User: The target is a DUF982 domain-containing protein from the Rhizobium/Agrobacterium group.

Target sequence: MANTLFDKPLFVKTSRYVQELASLEDVFDFLDEWPIDKRGDTYEVLSKACRMAAQGIFPLPAIRENVRRFLLKERVLANIEEVPLFAGRTTDRNLGS

Starting nanobody, numbered sequentially along the chain: QVQLVESGGGLVQAGGSLRLSCTASGRTSSLAVMAWFRQAPGKERDRVSAIRLRFGVTWYHDSVKGRFTISRDNAKNTVYLQMNSLKPEDTAVYYCAARTYGFRGDASYYEYWGQGTQVTVSS

The predicted pose of the binder on its target:
Amino acid sequence: MANTLFDKPLFVKTSRYVQELASLEDVFDFLDEWPIDKRGDTYEVLSKACRMAAQGIFPLPAIRENVRRFLLKERVLANIEEVPLFAGRTTDRNLGS
Amino acid sequence: QVQLVESGGGLVQAGGSLRLSCTASGRTSSLAVMAWFRQAPGKERDRVSAIRLRFGVTWYHDSVKGRFTISRDNAKNTVYLQMNSLKPEDTAVYYCAARTYGFRGDASYYEYWGQGTQVTVSS
Repeated sequence: MANTLFDKPLFVKTSRYVQELASLEDVFDFLDEWPIDKRGDTYEVLSKACRMAAQGIFPLPAIRENVRRFLLKERVLANIEEVPLFAGRTTDRNLGS
Repeated sequence: QVQLVESGGGLVQAGGSLRLSCTASGRTSSLAVMAWFRQAPGKERDRVSAIRLRFGVTWYHDSVKGRFTISRDNAKNTVYLQMNSLKPEDTAVYYCAARTYGFRGDASYYEYWGQGTQVTVSS
């Protein structure tokens, strides 16, 4: 199975904590939770690219950059320096996913 | 609420094939993942395969890769498990499961379960 881990995680600001996106699987979970009324063209383009990456068609580093740009555009991108010292982490630990 | 109904289990000779179906009803639009689990006597429920309903991304346990194929028909709210090259060790009760968030493999994370269907593979 191809490695779906990013070389460096992305962090998403929520109202209560910071969410880590360390893998393509984390991105799919994030996209499933993205508000339906905010699923416009950029969401759909990102979703298609992620599906292509899961098939091995689209490079994983390019997906990380596309996700980063999406988070930035939606004003939810967090830097590691903005992460509270004891912030909770929500990650999917299912390695066979 | 969501109800899951499995079908397609049965008795088959080693090397044979079966196709399981699982149809979801109720508030199915909230579902993100559907999966097949199996439980042999005295064993825990282990995830055999899973699919992200919106994205079509699949996962397979190493013991079934190349032999089993999960697929979906979102218009019918149905997932299928095509089981080929069946072995006696595939004998188990197969359960359809679904959840609203995440691709975790442990059965404890799944919110909805079918009744199970017996698959028996004779040598």

Advisor: Every structure and outcome here is a computed prediction, with no binding measurements behind it.

User: Would p.Gly102Tyr/p.Arg104Lys help or hurt the predicted interaction with the target?

Advisor: Hurt, badly. Both swaps lie in the binder's CDR3, where Gly102 grazes target Asp29 and Arg104 has no lasting partner. With an added ring and a different positive side chain, the candidate finds no reliable binding position. The sparse original contacts do not explain why. The starting design remains the reference, the best so far.

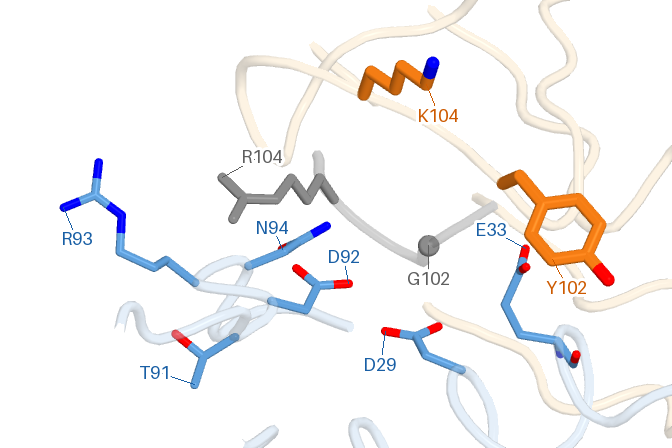
The p.Gly102Tyr/p.Arg104Lys candidate is laid onto the earlier pose near target Asp29, Glu33 and Arg93, with old side chains gray, new ones orange and target residues blue. These views use one predicted model apiece and draw its polar contacts as dashes; the text goes by what most predictions agree on, which may be fewer bonds.

User: How does p.Arg54Gly/p.Tyr101Ser fare against the reference?

Advisor: It is predicted to fare far worse. Binder Arg54, in CDR2, forms a salt bridge with target Asp32, despite the like charge of target Arg39 nearby. Tyr101, in CDR3, rests against target Asp29 and Glu33. Losing both the charge and the ring plausibly explains why no dependable complex emerges.

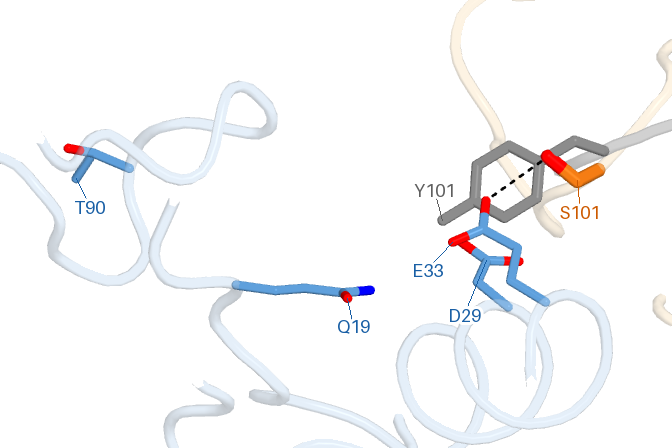
The p.Tyr101Ser swap is shown with target Gln19, Asp29 and Glu33.

User: Suppose someone swaps in p.Phe103His/p.Asp106Asn. Is that an upgrade?

Advisor: Yes, a predicted upgrade. In CDR3, Phe103 skims target Glu25 and Asp29, whereas His103 skims target Arg93. Position 106 has no regular contact either way. The binder shifts, so that its Arg54 lies against and hydrogen-bonds to target Tyr43, and its Val57 meets target Arg51. Shedding a negative charge may suit this acidic target surface, but neither swap is tested alone. Both enter the reference.

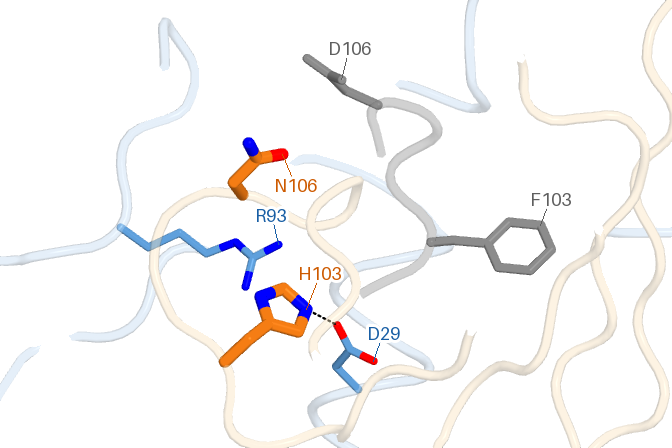
The p.Phe103His/p.Asp106Asn swaps are shown with target Asp29 and Arg93, the old binder laid onto the new pose.

User: In which direction does p.Phe55Val/p.Arg99His push binding?

Advisor: Steeply downward in the prediction, with no convincing placement on the target. Phe55, in CDR2, nestles against target Phe28, Leu31, Asp32 and Arg51, while Arg99, in CDR3, forms salt bridges with target Glu25 and Asp29. Valine covers less of that partly hydrophobic patch, and histidine is shorter than arginine and mostly uncharged. Either loss could matter.

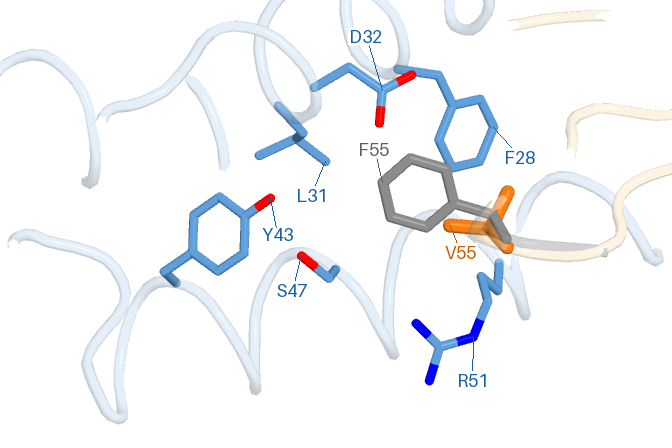
The p.Phe55Val swap is laid onto the earlier pose beside target Phe28, Leu31, Asp32 and Arg51.

User: How does p.Arg54Trp/p.Arg99His alter the way the binder recognises the target?

Advisor: Predicted recognition worsens sharply, and no clear complex forms. Tryptophan would ease binder Arg54's repulsion with target Arg39, but might not reproduce its hydrogen bond to target Tyr43. Arg99's pairing with target Glu25 and Asp29 is given up too. Removing two arginines opposite an acidic helix is a likely cause.

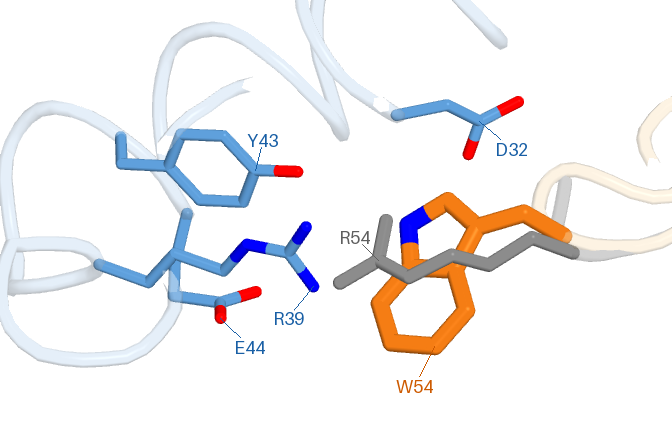
The p.Arg54Trp swap is laid onto the earlier pose beside target Asp32, Arg39 and Tyr43.

User: Would p.Arg54Tyr/p.Arg104Thr help or hurt?

Advisor: It is expected to hurt greatly, leaving the binding position uncertain even though Arg99 is kept. Binder Arg54 touches target Tyr43, whereas Arg104 only brushes target Asp92 and Arg93. Tyrosine can hydrogen-bond but lacks arginine's charge and flexibility. That makes position 54 the likelier culprit, without proving it.

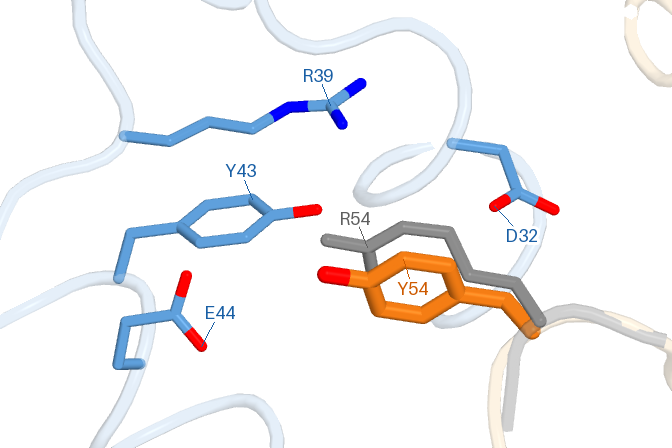
The p.Arg54Tyr swap is laid onto the earlier pose near target Arg39, Tyr43 and Glu44.

User: How does p.Gly102His/p.Arg104Phe compare with the reference?

Advisor: It fares much worse in the prediction. Binder Gly102 just reaches target Glu33, and Arg104 sits at the edge of target Asp92 and Arg93. With rings at both positions, the binder has no well-defined place on the target. Such light contacts do not account for a loss this large.

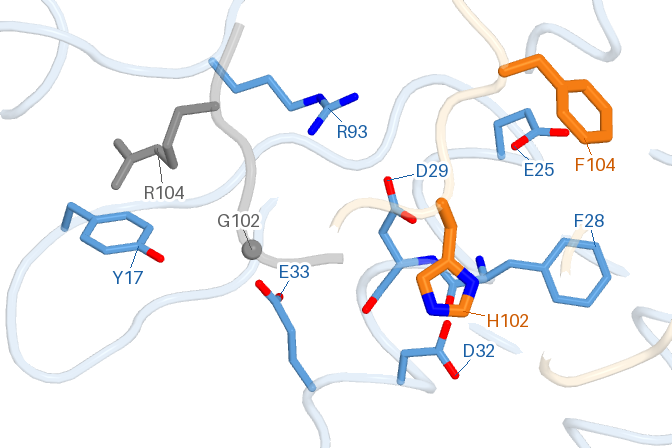
The p.Gly102His/p.Arg104Phe candidate is laid onto the earlier pose near target Asp29, Glu33 and Arg93.

User: Would p.Arg52Met/p.Gly105Arg be an upgrade?

Advisor: No, a severe predicted downgrade, with no trustworthy complex. Arg52, in CDR2, forms salt bridges with target Glu25, Asp29 and Asp32 and leans on target Phe28. Methionine could keep the packing but not the charge pairing. The new arginine replaces a CDR3 glycine with no lasting contact, so the net charge is preserved. This suggests that where the charge sits matters.

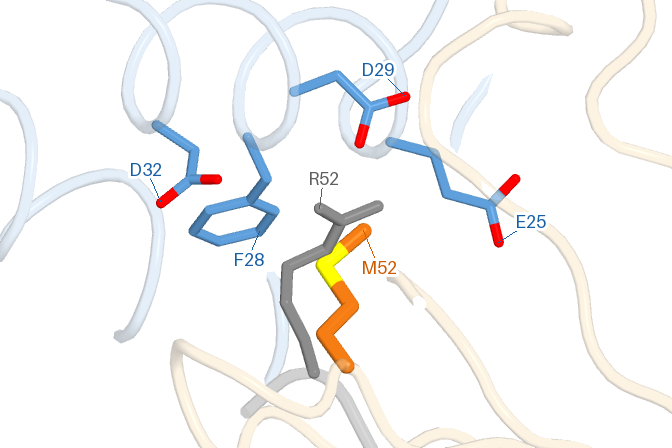
The p.Arg52Met swap is shown with target Glu25, Phe28, Asp29 and Asp32.

User: Which way does p.Ala32Phe/p.Val57Leu push binding?

Advisor: Downward, as modelled. In CDR1, binder Ala32 grazes target Asp29 and Asp32, while Phe32 presses against target Asp32 and Glu33. In CDR2, Leu57 keeps valine's partners, target Phe28, Arg51 and Ala54. The binder shifts, and its Tyr101 loses contact with target Asp32 and Glu33. The new ring may compete with Tyr101 for that surface, though leucine's bulk could contribute.

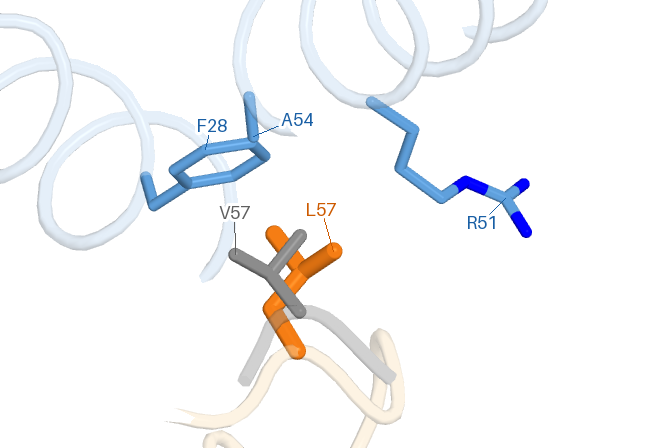
The p.Val57Leu swap is shown with target Phe28, Arg51 and Ala54.

User: What does p.Trp59Val/p.Arg99Asn do to recognition?

Advisor: Recognition is predicted to worsen greatly, and the binder no longer settles anywhere convincing. Trp59, in CDR2, lies against target Met1, and valine offers far less surface. Neutral asparagine cannot replace Arg99's salt bridges with target Glu25 and Asp29. Arg99 is a recurring suspect, but the tryptophan may matter as well.

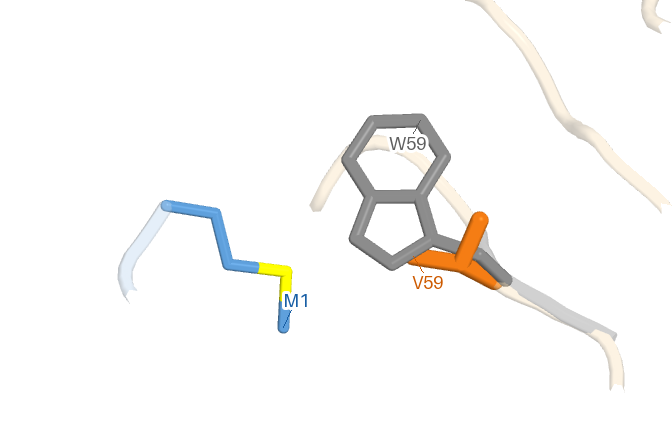
The p.Trp59Val swap is laid onto the earlier pose beside target Met1.

User: Does p.Arg104Leu/p.Asn106Asp help or hurt?

Advisor: It hurts heavily in the prediction, giving no reliable arrangement. Binder Arg104 has only glancing contact with target Asp92 and Arg93, and Asn106 has no consistent partner, so contacts explain little. Together the swaps make CDR3 more negative, which might be unfavorable here, although the starting design does accommodate Asp106.

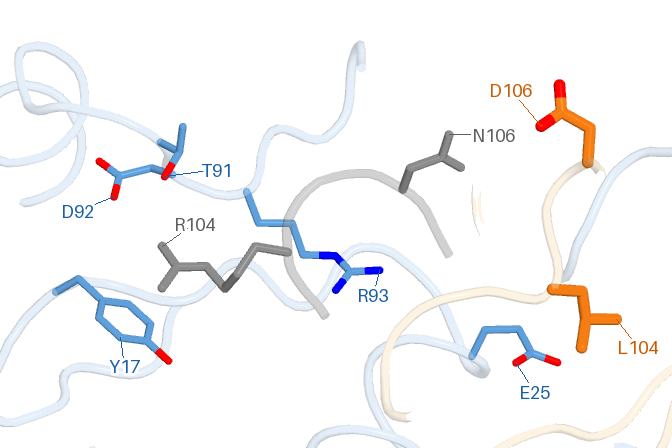
The p.Arg104Leu/p.Asn106Asp candidate is laid onto the earlier pose near target Glu25, Asp92 and Arg93.

User: How does p.His103Pro/p.Arg104Gly fare?

Advisor: Far worse, by prediction, with no clear binding position. Binder His103 and Arg104 only brush target Arg93, with Arg104 also near target Asp92, so little direct contact is at stake. Rigid proline next to flexible glycine might reshape CDR3, but that is conjecture.

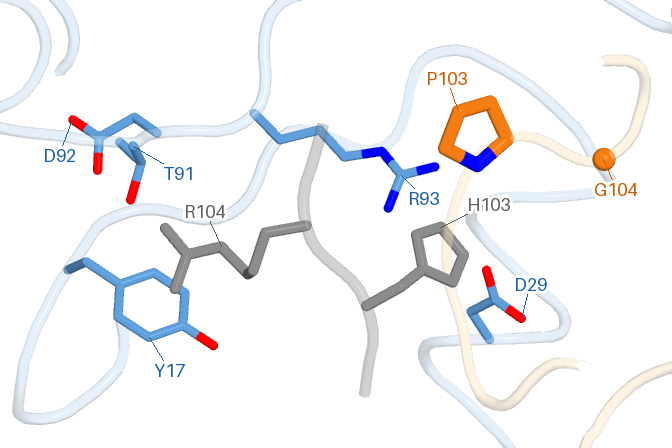
The p.His103Pro/p.Arg104Gly candidate is laid onto the earlier pose near target Asp29, Asp92 and Arg93.

User: Suppose someone swaps in p.Tyr101Pro/p.His103Ser. Is that an upgrade?

Advisor: Yes, a computed upgrade. Binder Tyr101 rests on target Asp32 and Glu33, and Pro101 keeps these while adding target Asp29. Ser103 gives up histidine's faint touch on target Arg93. Elsewhere, binder Arg52 gains a hydrogen bond to the backbone of target Glu25. Proline may hold the loop snugly against the helix, though serine could share the credit. This candidate becomes the reference.

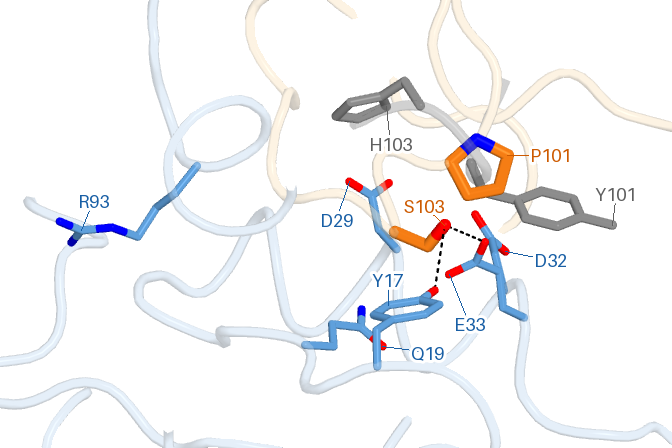
The p.Tyr101Pro/p.His103Ser swaps are shown with target Asp29, Asp32, Glu33 and Arg93.

User: In which direction does p.Arg104Thr/p.Gly105Asp push binding?

Advisor: Nowhere; predicted binding stays about level. Binder Arg104 lies against target Asp92, a contact threonine drops, and position 105 has no steady partner before or after. In this version of the loop, Arg104 appears dispensable and extra negative charge is tolerated, so charge alone is a poor explanation for the earlier losses involving position 104. The reference is unchanged.

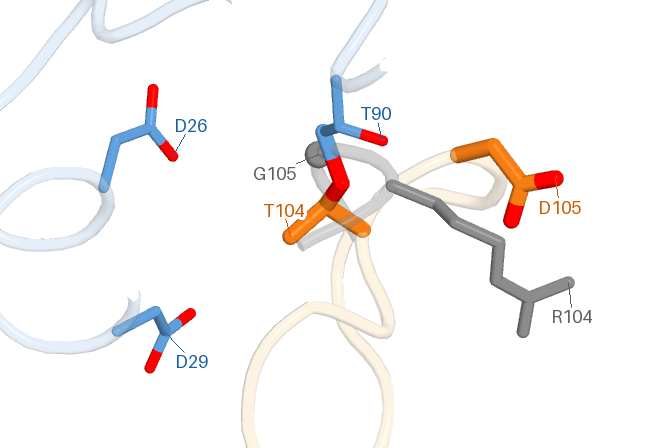
The p.Arg104Thr/p.Gly105Asp swaps are shown with target Asp26, Asp29 and Thr90, the old binder laid onto the new pose.

User: How does p.Arg54Gly/p.Arg99Ile alter recognition?

Advisor: Modelled recognition deteriorates badly, and no credible complex remains. Glycine cannot supply binder Arg54's hydrogen bond to target Tyr43, and isoleucine cannot supply Arg99's salt bridges with target Glu25 and Asp29. The proline-containing loop apparently does not make up for losing both arginines.

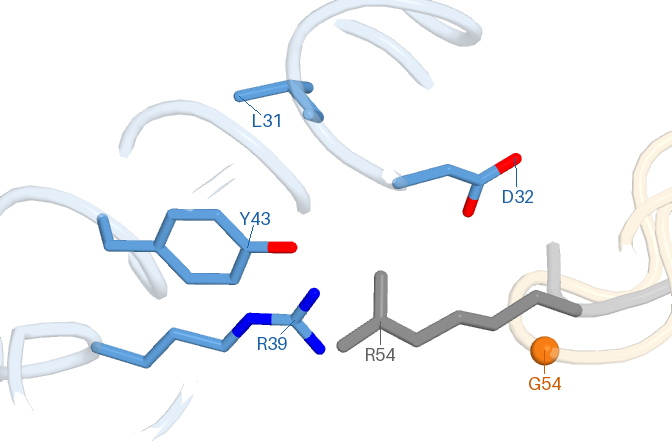
The p.Arg54Gly swap is shown with target Asp32, Arg39 and Tyr43.

User: Would p.Ala32Val/p.Arg99Leu help or hurt?

Advisor: It is predicted to hurt a great deal. Binder Val32 sits more firmly on target Asp32 than alanine does, but Leu99 finds no lasting partner where arginine pairs with target Glu25 and Asp29. The binder shifts: its Arg52 loses the hydrogen bond to the target Glu25 backbone, and its Pro101 leaves target Asp29 and Asp32. A new salt bridge from binder Arg54 to target Glu44 does not compensate. Arg99 may help position its neighbors, though valine could also drive the shift.

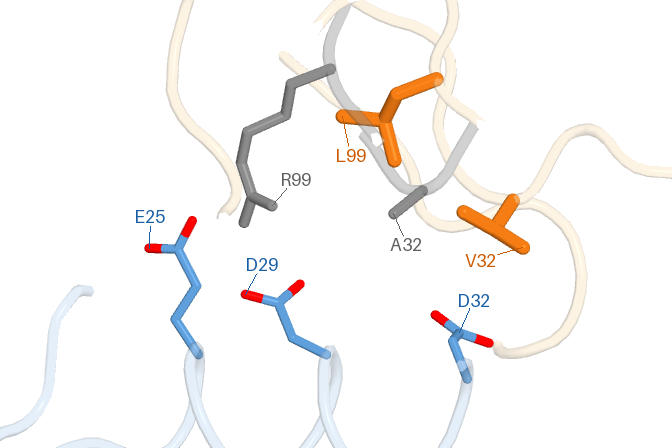
The p.Ala32Val/p.Arg99Leu swaps are shown with target Glu25, Asp29 and Asp32.

User: How does p.Arg54Leu/p.Pro101His fare against the reference?

Advisor: Much worse, with no dependable position predicted. Leucine's side chain cannot hydrogen-bond to target Tyr43 as binder Arg54 does. Histidine removes the backbone constraint of Pro101, which fits against target Asp29, Asp32 and Glu33. Both CDR2 and CDR3 may therefore lose their hold.

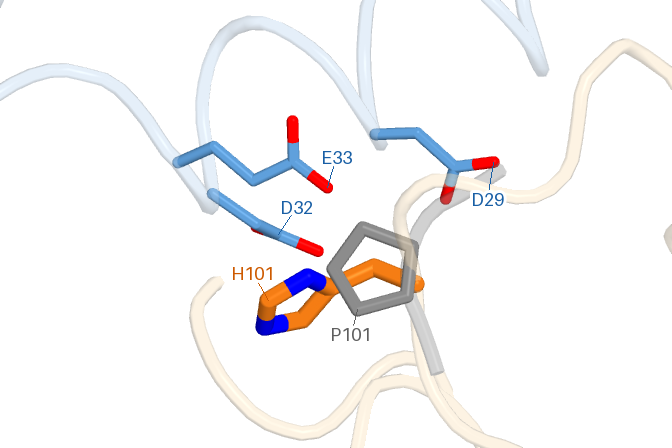
The p.Pro101His swap is shown with target Asp29, Asp32 and Glu33.

User: Would p.Ser103Thr/p.Gly105Asp be an upgrade?

Advisor: No, more of a wash in the prediction. Neither binder position keeps regular contact with the target before or after, which probably explains why an extra methyl group and an acidic side chain matter so little. The reference stays.

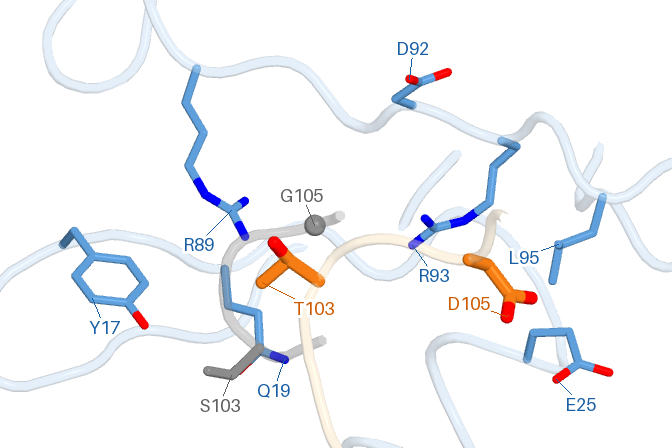
The p.Ser103Thr/p.Gly105Asp swaps are shown with target Tyr17, Arg89, Asp92 and Arg93.

User: Which way does p.Gly102Phe/p.Ser103Gly push binding?

Advisor: Upward, as predicted. Binder Gly102 only skims target Asp29, but Phe102 settles among target Gln19, Leu21, Asp26, Asp29, Phe30, Glu33 and Arg89, and its backbone hydrogen-bonds to Asp29. Position 103 still has no steady partner. Binder Arg54 trades its hydrogen bond to target Tyr43 for a salt bridge with target Asp32.

The ring seems to fill a partly hydrophobic pocket between strand and helix, perhaps helped by Gly103's flexibility. The earlier tyrosine and histidine at 102 are more polar, but they also come with Arg104 swaps and without Pro101, so the comparison is not clean. Both swaps are kept.

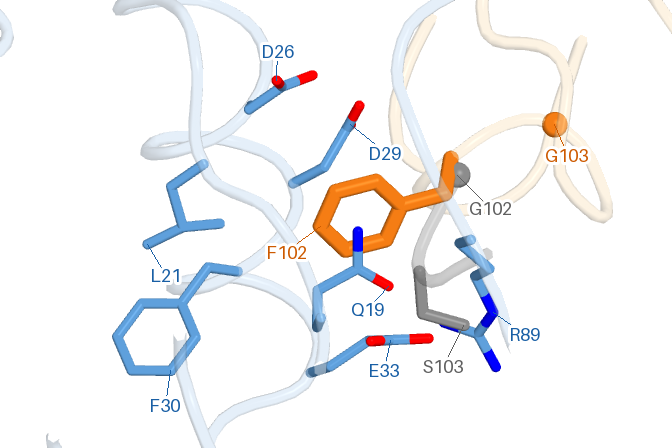
The p.Gly102Phe/p.Ser103Gly swaps are shown with target Gln19, Leu21, Asp26, Asp29, Phe30, Glu33 and Arg89.

User: Which design is best overall?

Advisor: That last candidate, which differs from the start by p.Tyr101Pro/p.Gly102Phe/p.Phe103Gly/p.Asp106Asn. It is predicted to bind far better than the starting design, with a confidently modelled interface.

Final sequence: QVQLVESGGGLVQAGGSLRLSCTASGRTSSLAVMAWFRQAPGKERDRVSAIRLRFGVTWYHDSVKGRFTISRDNAKNTVYLQMNSLKPEDTAVYYCAARTPFGRGNASYYEYWGQGTQVTVSS

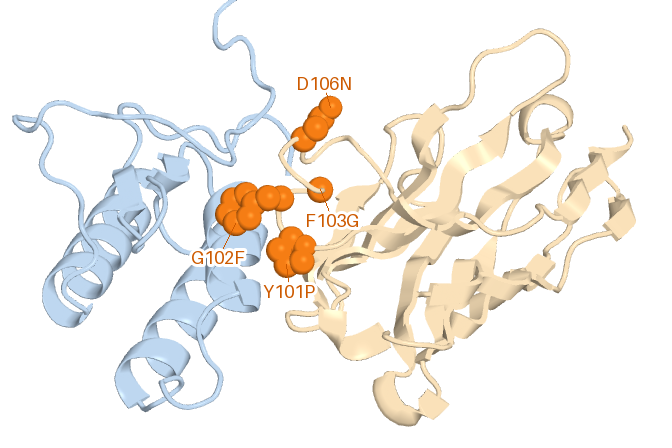
The whole final complex is shown with the target pale blue, the binder pale orange and side chains that differ from the start as orange spheres.

User: What does this target want from a binder?

Advisor: The predictions favor long, positive side chains facing the target's acidic helix. Binder Arg52 and Arg99 pair with target Asp29, Arg52 also hydrogen-bonds to the target Glu25 backbone, and binder Arg54 pairs with target Asp32. Every candidate replacing one of these fares far worse, though always alongside a second swap.

They also favor hydrophobic packing around those charges. In CDR2, aromatic Phe55 and compact Val57 cover target Phe28 and Arg51, while Trp59 meets target Met1. In CDR3, Pro101 fits against target Asp29 and Glu33, and Phe102 reaches target Leu21 and Phe30. Small residues suit binder position 103, and positions 104 and 105 tolerate some change once Pro101 and Ser103 are present.

The swaps to avoid, on these predictions, are those that neutralise Arg52, Arg54 or Arg99 and, less certainly, those that shrink Phe55 or Trp59 or enlarge the binder's Ala32.